# Redesigning a nanobody against a DUF6457 protein

The target is a DUF6457 domain-containing protein from Actinomycetes: MSENDEILQDWARRLAERLGVPLEQVPVDDILGLAGVAAHQVIRPAAPLTTYLVGFAAGLSVAGGEGGDRPGPAMELYAEAARRLAHRVAAEREAGESTS

The starting nanobody, numbered sequentially rather than by an antibody scheme: QVQLVESGGGLVQAGGSLRLSCAASGRIDSIIIIGWFRQAPGKERDIVAAILVREDYMYYADSVKGRFTISRDNAKNTVYLQMNSLKPEDTAVYYCNADAPDRRLGRQLKSWGQGTQVTVSS

Structure prediction before any mutation:
């Protein structure tokens, strides 16, 4: 494991503890992948915005339930919605470029 | 507001099949996610399967992949859970659930049904 990976792992653990977030419910690798998709398909600043909005939507989803709900599945679902929207935006941009 | 009415639970032998139905009414056009959760005796409620509605993307918990299929009939505003190759560990109360935004409160509103019992005997 690289030094950068160790730094990221330690940061995630410490931040999750400070915020009261169960890190085992956070799909870190999938979120990092989502950030890359947003950056490349939309624009680089979309990466942090997208990951934030997905986390927020997942949080709202579990907060509306009656206890016991875990955020992991909600994070996966909202991340998929974001990923598909990013690809659709890129496809619309390509279609606009090829029409006159 | 979204209202959910579940049906189709019952007693079935291991290896059998059962289909659950969840009829949705109210502001159903605002639903983002709809699906099924279950709670076995002495365990926490956990997700089984869900549909991301606009994207038509299906999520399945690992424990049910290949055995359960979630589907939707838009004409009837009904979501189904087809449960095949049932096992005793699938015994639980199954709940239908939907995520939809509540614009008045600036938060998501989860709607739950009353639950339907599924019992799988060995």
């Amino acid at each position: 494991m690289s030094e950068n990976d160790e730094i990221l792992q330690d940061w995630a653990r410490r931040l999750a503890e400070r915020l009261g977030v169960p890190l085992e419910q956070v799909p870190v690798d999938d979120i990092l992948g989502l950030a890359g998709v947003a950056a490349h398909q939309v624009i680089r600043p979309a990466a942090p915005l997208t990951t934030y909005l997905v986390g927020f939507a997942a949080g709202l989803s579990v907060a509306g339930g009656e206890g016991g709900d875990r955020p992991g599945p909600a994070m996966e679902l909202y991340a998929e919605a974001a990923r598909r929207l990013a690809h659709r935006v890129a496809a619309e941009r390509e279609a606009g470029e090829s029409t006159s | 507001q979204v209202q959910l009415v579940e049906s189709g639970g019952g007693l079935v032998q291991a290896g059998g099949s059962l289909r659950l139905s969840c009829a949705a009414s109210g502001r159903i056009d605002s639903i983002i996610i709809i699906g099924w959760f279950r709670q076995a005796p002495g365990k926490e409620r956990d997700i089984v399967a869900a549909i991301l509605v606009r994207e038509d993307y299906m999520y399945y918990a690992d424990s049910v992949k290949g055995r359960f299929t979630i589907s939707r009939d838009n004409a009837k505003n009904t979501v189904y859970l087809q449960m095949n190759s049932l096992k005793p560990e699938d015994t639980a109360v199954y709940y239908c659930n939907a995520d939809a935004p509540d614009r008045r409160l600036g938060r998501q509103l989860k709607s739950w049904g009353q639950g339907t019992q599924v019992t799988v005997s060995s």

All structures here are computer models, so every effect on binding is a prediction, not a measurement.

Round 1. What does D99V + R107G do in the binder's CDR3? Result: it ranks far worse than the starting design, which remains the reference. Asp99 hydrogen-bonds to the target's Ser61 and Tyr78, whereas valine has no polar side-chain atoms and only grazes Tyr78. Position 107 hardly reaches the target's Leu60 as either arginine or glycine, so the lost hydrogen bonds are the likelier cause.

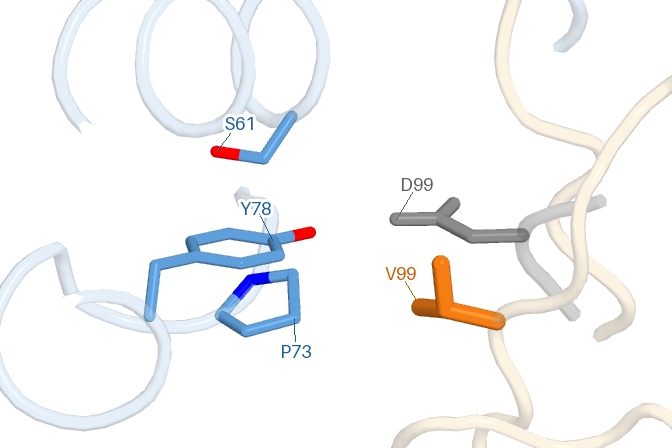
D99V near target Ser61, Pro73 and Tyr78, with the old side chain gray, the new one orange and the target's residues blue. Here and below, any dashes link polar atoms that lie close in one sampled model; the text counts only contacts that most of the models share.

Round 2. How does R107T + Q108I fare in the same loop? Result: the pair ranks better and becomes the reference. Gln108 rests on the target's Leu60 and hydrogen-bonds to its Tyr78. Isoleucine gives up that bond but packs against Ala57, Leu60 and Tyr78, a largely nonpolar patch that plausibly suits it. Thr107 stays peripheral, and the gain comes despite a lost salt bridge between binder Arg45 and target Asp69.

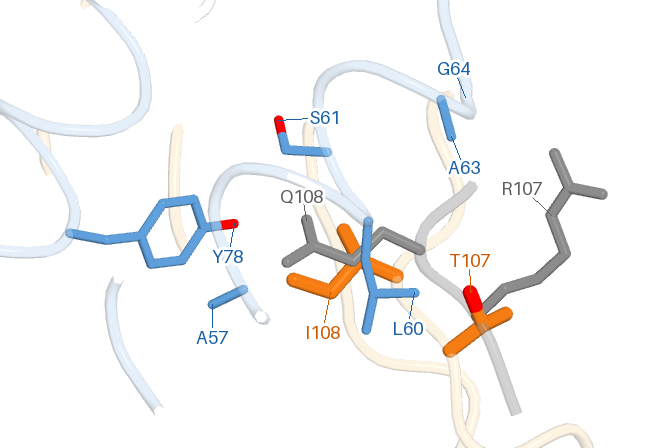
Q108I and R107T with target Ala57, Leu60, Ser61 and Tyr78.

Round 3. What about I33L + Y57A, in CDR1 and CDR2? Result: this ranks worse. Leu33 covers the target's Leu77 and Tyr78 just as isoleucine does. Ala57, however, is too short to keep the tyrosine's hydrogen bond to target Glu76 or its packing on Leu77 and Glu80, which probably explains the drop.

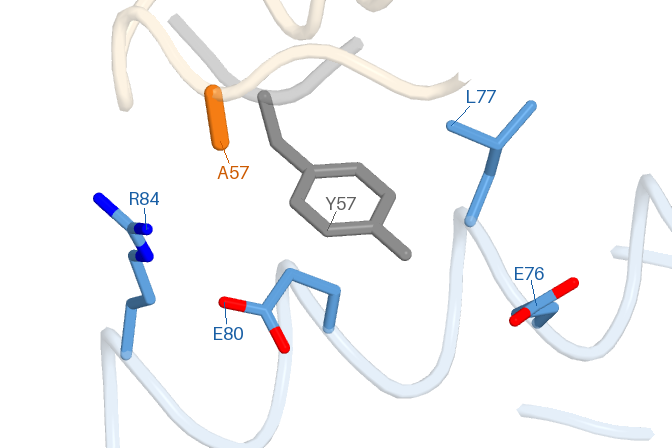
Y57A beside target Glu76, Leu77, Glu80 and Arg84.

Round 4. How does another CDR1 and CDR2 pair, I34M + D56G, compare? Result: it ranks better, and both replacements join the reference. Neither position touches the target consistently, before or after. The binder's Ala50 now packs on target Leu77, perhaps through a small shift in the loops, but the contacts leave the gain largely unexplained.

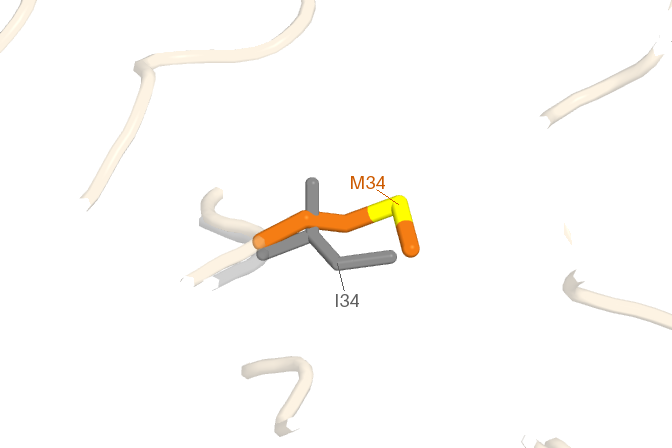
I34M, with no target residue close enough to be drawn.

Round 5. What happens with Y57F + D99H, in CDR2 and CDR3? Result: the variant ranks far worse. Phe57 keeps the ring against the target's Leu77 and Glu80 but lacks the hydroxyl that bonds to Glu76. His99 still hydrogen-bonds to target Tyr78, though not to Ser61. Each replacement removes a polar link, so either or both could be responsible.

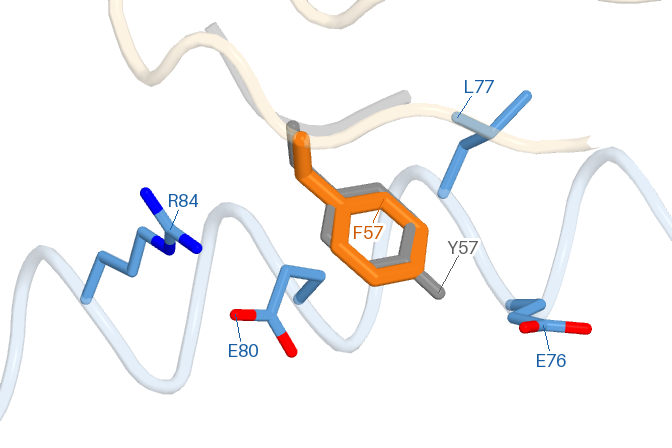
Y57F with target Glu76, Leu77, Glu80 and Arg84.

Round 6. Where does the CDR3 pair D99I + G106R land? Result: it ranks worse than the reference. Ile99 cannot make aspartate's hydrogen bonds to the target's Ser61 and Tyr78, and Arg106 finds no steady partner. Nearby, the binder's Ile108 leaves Tyr78 and its Lys110 loses a hydrogen bond to Ser61, suggesting that Asp99 helps position the loop.

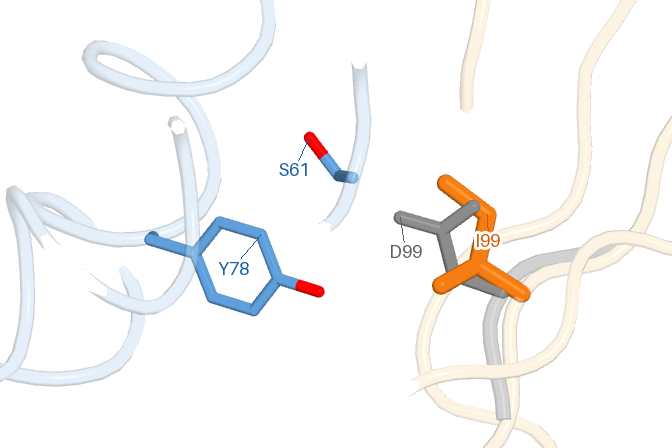
D99I next to target Ser61 and Tyr78.

Round 7. What is the effect of L52N + D99S? Result: a far worse ranking. In CDR2, Leu52 lies against the target's helical Leu77, Glu80 and Ala81, and polar asparagine makes only glancing contact there. Ser99 has a hydroxyl but reproduces neither of aspartate's bonds. New contacts, including a salt bridge from binder Glu55 to target Arg88, evidently do not compensate.

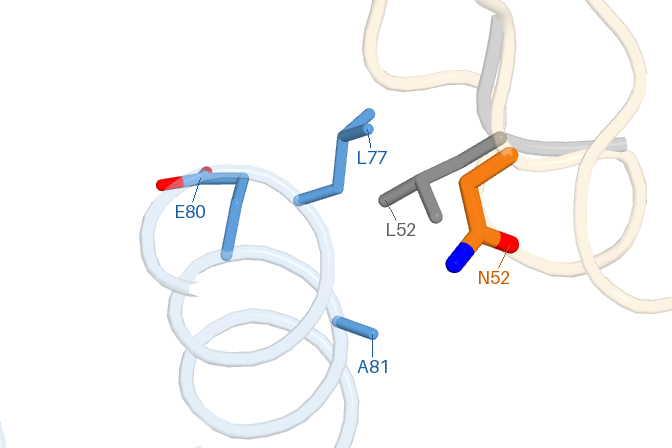
L52N facing target Leu77, Glu80 and Ala81.

Round 8. How does Y59F + D99T perform? Result: it ranks worse. Phe59, in CDR2, keeps the tyrosine's packing on the target's Pro73, Glu76 and Leu77. The visible damage is in CDR3, where Thr99 merely brushes target Ser61 and Tyr78, and the binder's Ile108 and Lys110 lose contacts as in round 6.

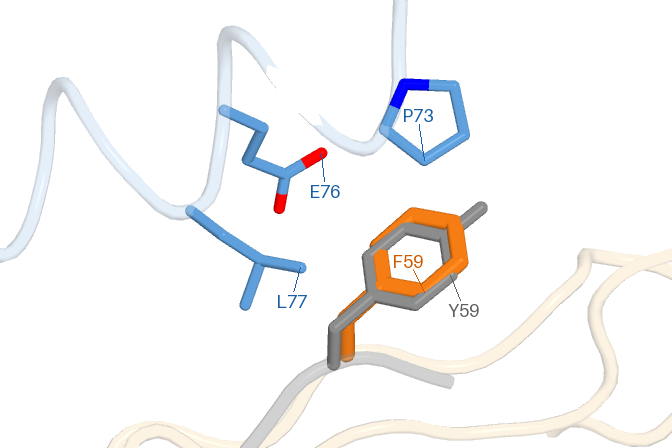
Y59F against target Pro73, Glu76 and Leu77.

Round 9. And Y59I + T107S? Result: the ranking is worse. Ile59 meets the same three target residues as tyrosine, and Ser107, like threonine, scarcely touches target Leu60. The binder's Tyr57 does lose its packing on target Leu77, so the ring at 59 may help seat its neighbour.

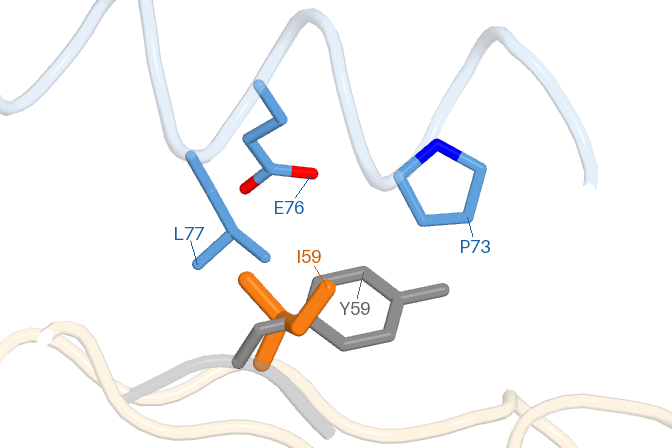
Y59I with target Pro73, Glu76 and Leu77.

Round 10. What comes of Y59F + G106I? Result: this pair ranks worse. Phe59 again preserves the packing on the target's Pro73, Glu76 and Leu77, while position 106 goes from skimming target Leu60 to no steady contact. The contacts offer little explanation, though the tyrosine's hydroxyl or the glycine's flexibility could matter.

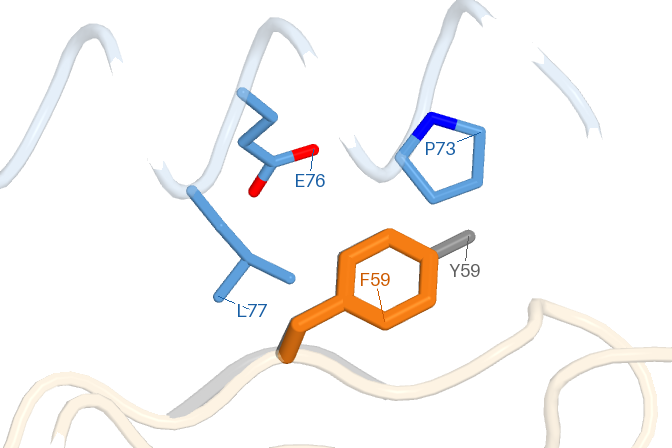
Y59F alongside target Pro73, Glu76 and Leu77.

Round 11. How does I33L + Y57E turn out? Result: it ranks far worse. Leu33 again keeps its contacts. Glu57 gains a salt bridge to the target's Arg84, but gives up the bond to Glu76 and the packing on Leu77, and sits close to negatively charged Glu80. Round 3 also carries I33L and falls less, so charge repulsion plausibly adds to the cost of losing the ring.

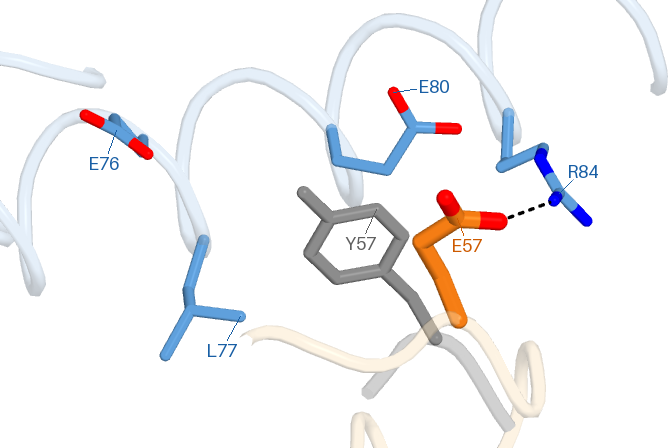
Y57E among target Glu76, Leu77, Glu80 and Arg84.

Round 12. What follows from A50T + K110G, in CDR2 and CDR3? Result: the design ranks far worse. In the reference, Ala50 touches the target's Leu77, while Lys110 hydrogen-bonds to target Ser61 and lies along Gly64 and Gly65. Threonine adds bulk and glycine removes a long side chain, but the model cannot place this variant reliably, so the cause is uncertain.

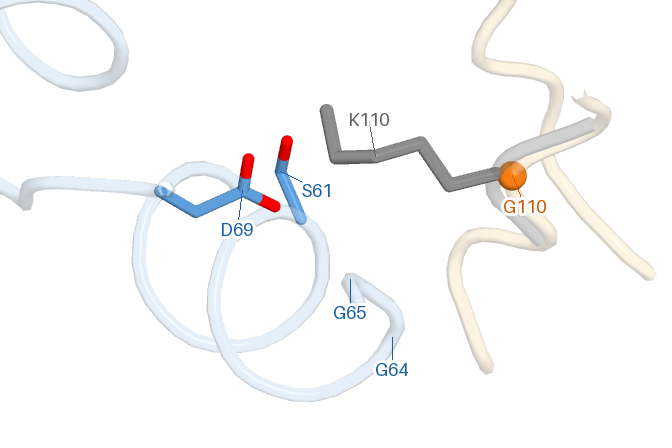
K110G, with the variant laid onto the earlier design's pose, near target Ser61, Gly64, Gly65 and Asp69.

Round 13. How does the CDR2 pair A50P + Y59R do? Result: it ranks far worse. Pro50 still touches the target's Leu77. Arg59 forms a salt bridge with target Glu76 but abandons Pro73 and Leu77, and the binder's Ile47 also comes off Pro73. The charge pair seems a poor trade for nonpolar packing, although proline may strain the backbone too.

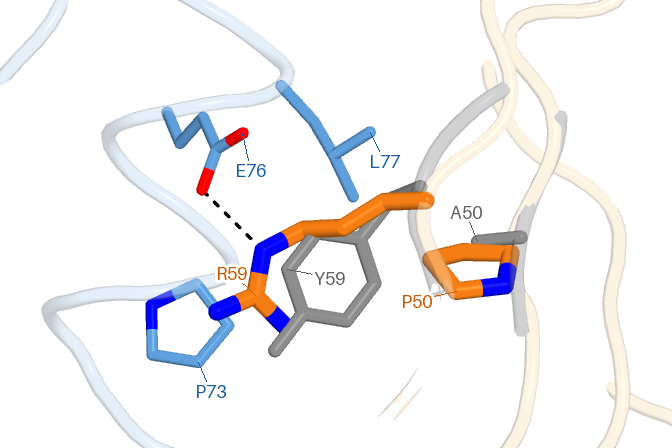
Y59R and A50P with target Pro73, Glu76 and Leu77.

Round 14. What does T107I + I108Q change? Result: the variant ranks worse. Ile107 remains at the fringe of target Leu60. Restoring glutamine at 108 keeps contact with the target's Leu60 and Ser61 but loses Ala57 and Tyr78. This supports isoleucine as the useful part of round 2, without isolating it.

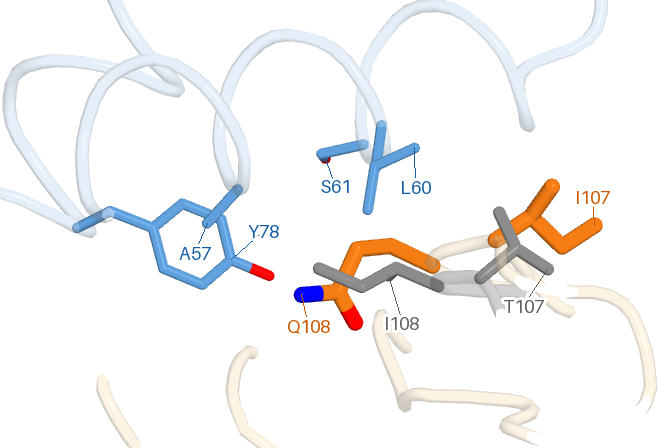
I108Q and T107I near target Ala57, Leu60, Ser61 and Tyr78.

Round 15. How does D99N + I108M compare? Result: it ranks worse. Asparagine is about the size of aspartate but uncharged, and makes neither hydrogen bond to the target's Ser61 and Tyr78. Methionine is nonpolar, yet misses target Ala57 and Tyr78 just as glutamine does. Charge at 99 and shape at 108 may both count.

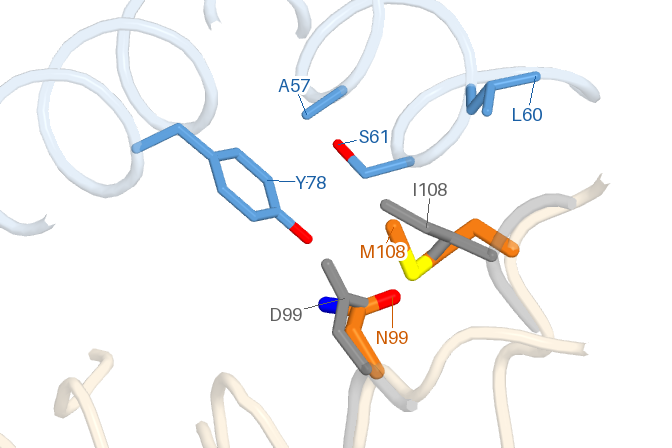
I108M and D99N with target Ala57, Leu60, Ser61 and Tyr78.

Round 16. What about L52Q + I108Y? Result: this ranks far worse. The pair puts a polar amide where leucine meets the target's Leu77 and Ala81, and a large ring where isoleucine fits between target Ala57, Leu60 and Tyr78. Either could disrupt packing, but the modelled pose is too uncertain to tell.

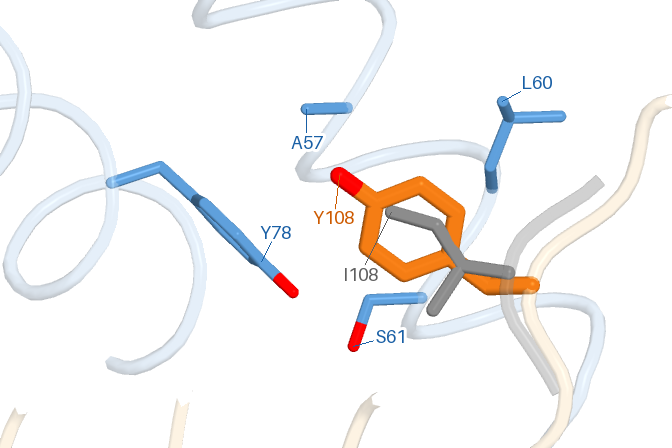
I108Y with target Ala57, Leu60, Ser61 and Tyr78.

Round 17. Where does D99I + T107S fall? Result: it ranks far worse. Ser107 stays marginal, while Ile99 again forfeits the bonds to the target's Ser61 and Tyr78. The binder's Ile32 and Ile108 both come away from Tyr78, and its Lys110 bonds to the backbone of Ser61 instead of the side chain. The contacts do not fully explain why the drop exceeds that in round 6.

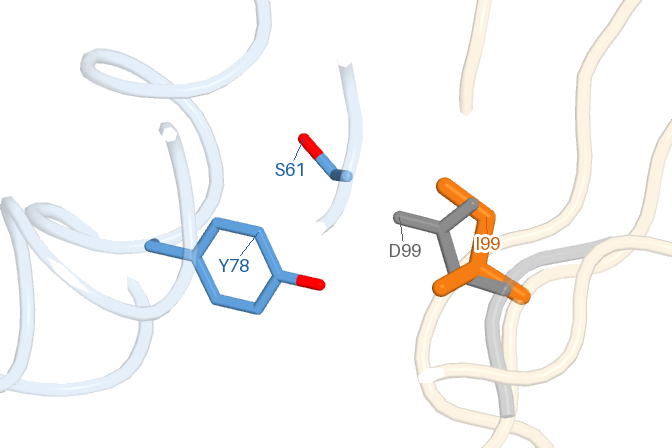
D99I beside target Ser61 and Tyr78.

Round 18. What happens with L52S + D99Y? Result: the pair ranks far worse. Small, polar Ser52 only grazes the target's Leu77 and loses Glu80 and Ala81. Tyr99 leans on target Ser61 and reaches out to hydrogen-bond with Asp69, but aspartate's two bonds are gone, as is the one from binder Lys110 to Ser61. Both replacements probably contribute.

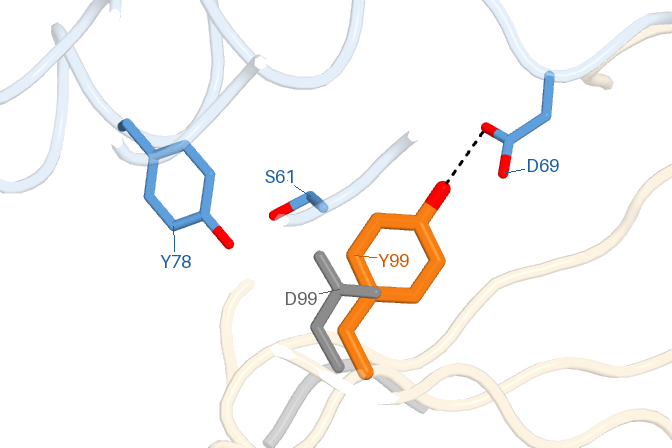
D99Y near target Ser61, Asp69 and Tyr78.

The best design is the reference from round 4, carrying I34M + D56G + R107T + Q108I. It ranks far better than the start, with moderate confidence in its predicted interface.

Its sequence: QVQLVESGGGLVQAGGSLRLSCAASGRIDSIIIMGWFRQAPGKERDIVAAILVREGYMYYADSVKGRFTISRDNAKNTVYLQMNSLKPEDTAVYYCNADAPDRRLGTILKSWGQGTQVTVSS

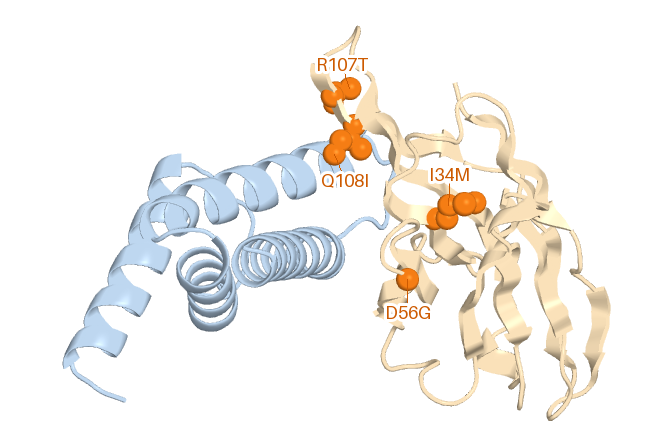
The final complex, with the target pale blue, the binder pale orange and side chains that differ from the start as orange spheres.

What does this target want from a binder? Every replacement comes paired with another, so preferences at single positions are inferences. The predictions favor nonpolar cover for the target's Leu77 and Tyr78, supplied by the binder's Ile32, Ile33, Ala50 and Leu52. They also favor tyrosines at binder positions 57 and 59, the first bonding to target Glu76 and the second lying on target Pro73.

In CDR3, the favored arrangement is aspartate at 99 bonding to target Ser61 and Tyr78, branched isoleucine at 108 against target Ala57, Leu60 and Tyr78, and lysine at 110 reaching target Ser61. Met34, Gly56 and Thr107 accompany the gains with little or no direct contact.

The predictions argue against replacing Asp99, putting polar side chains at 52, or giving up either tyrosine, even for a new salt bridge and especially for a negative charge beside the target's Glu80.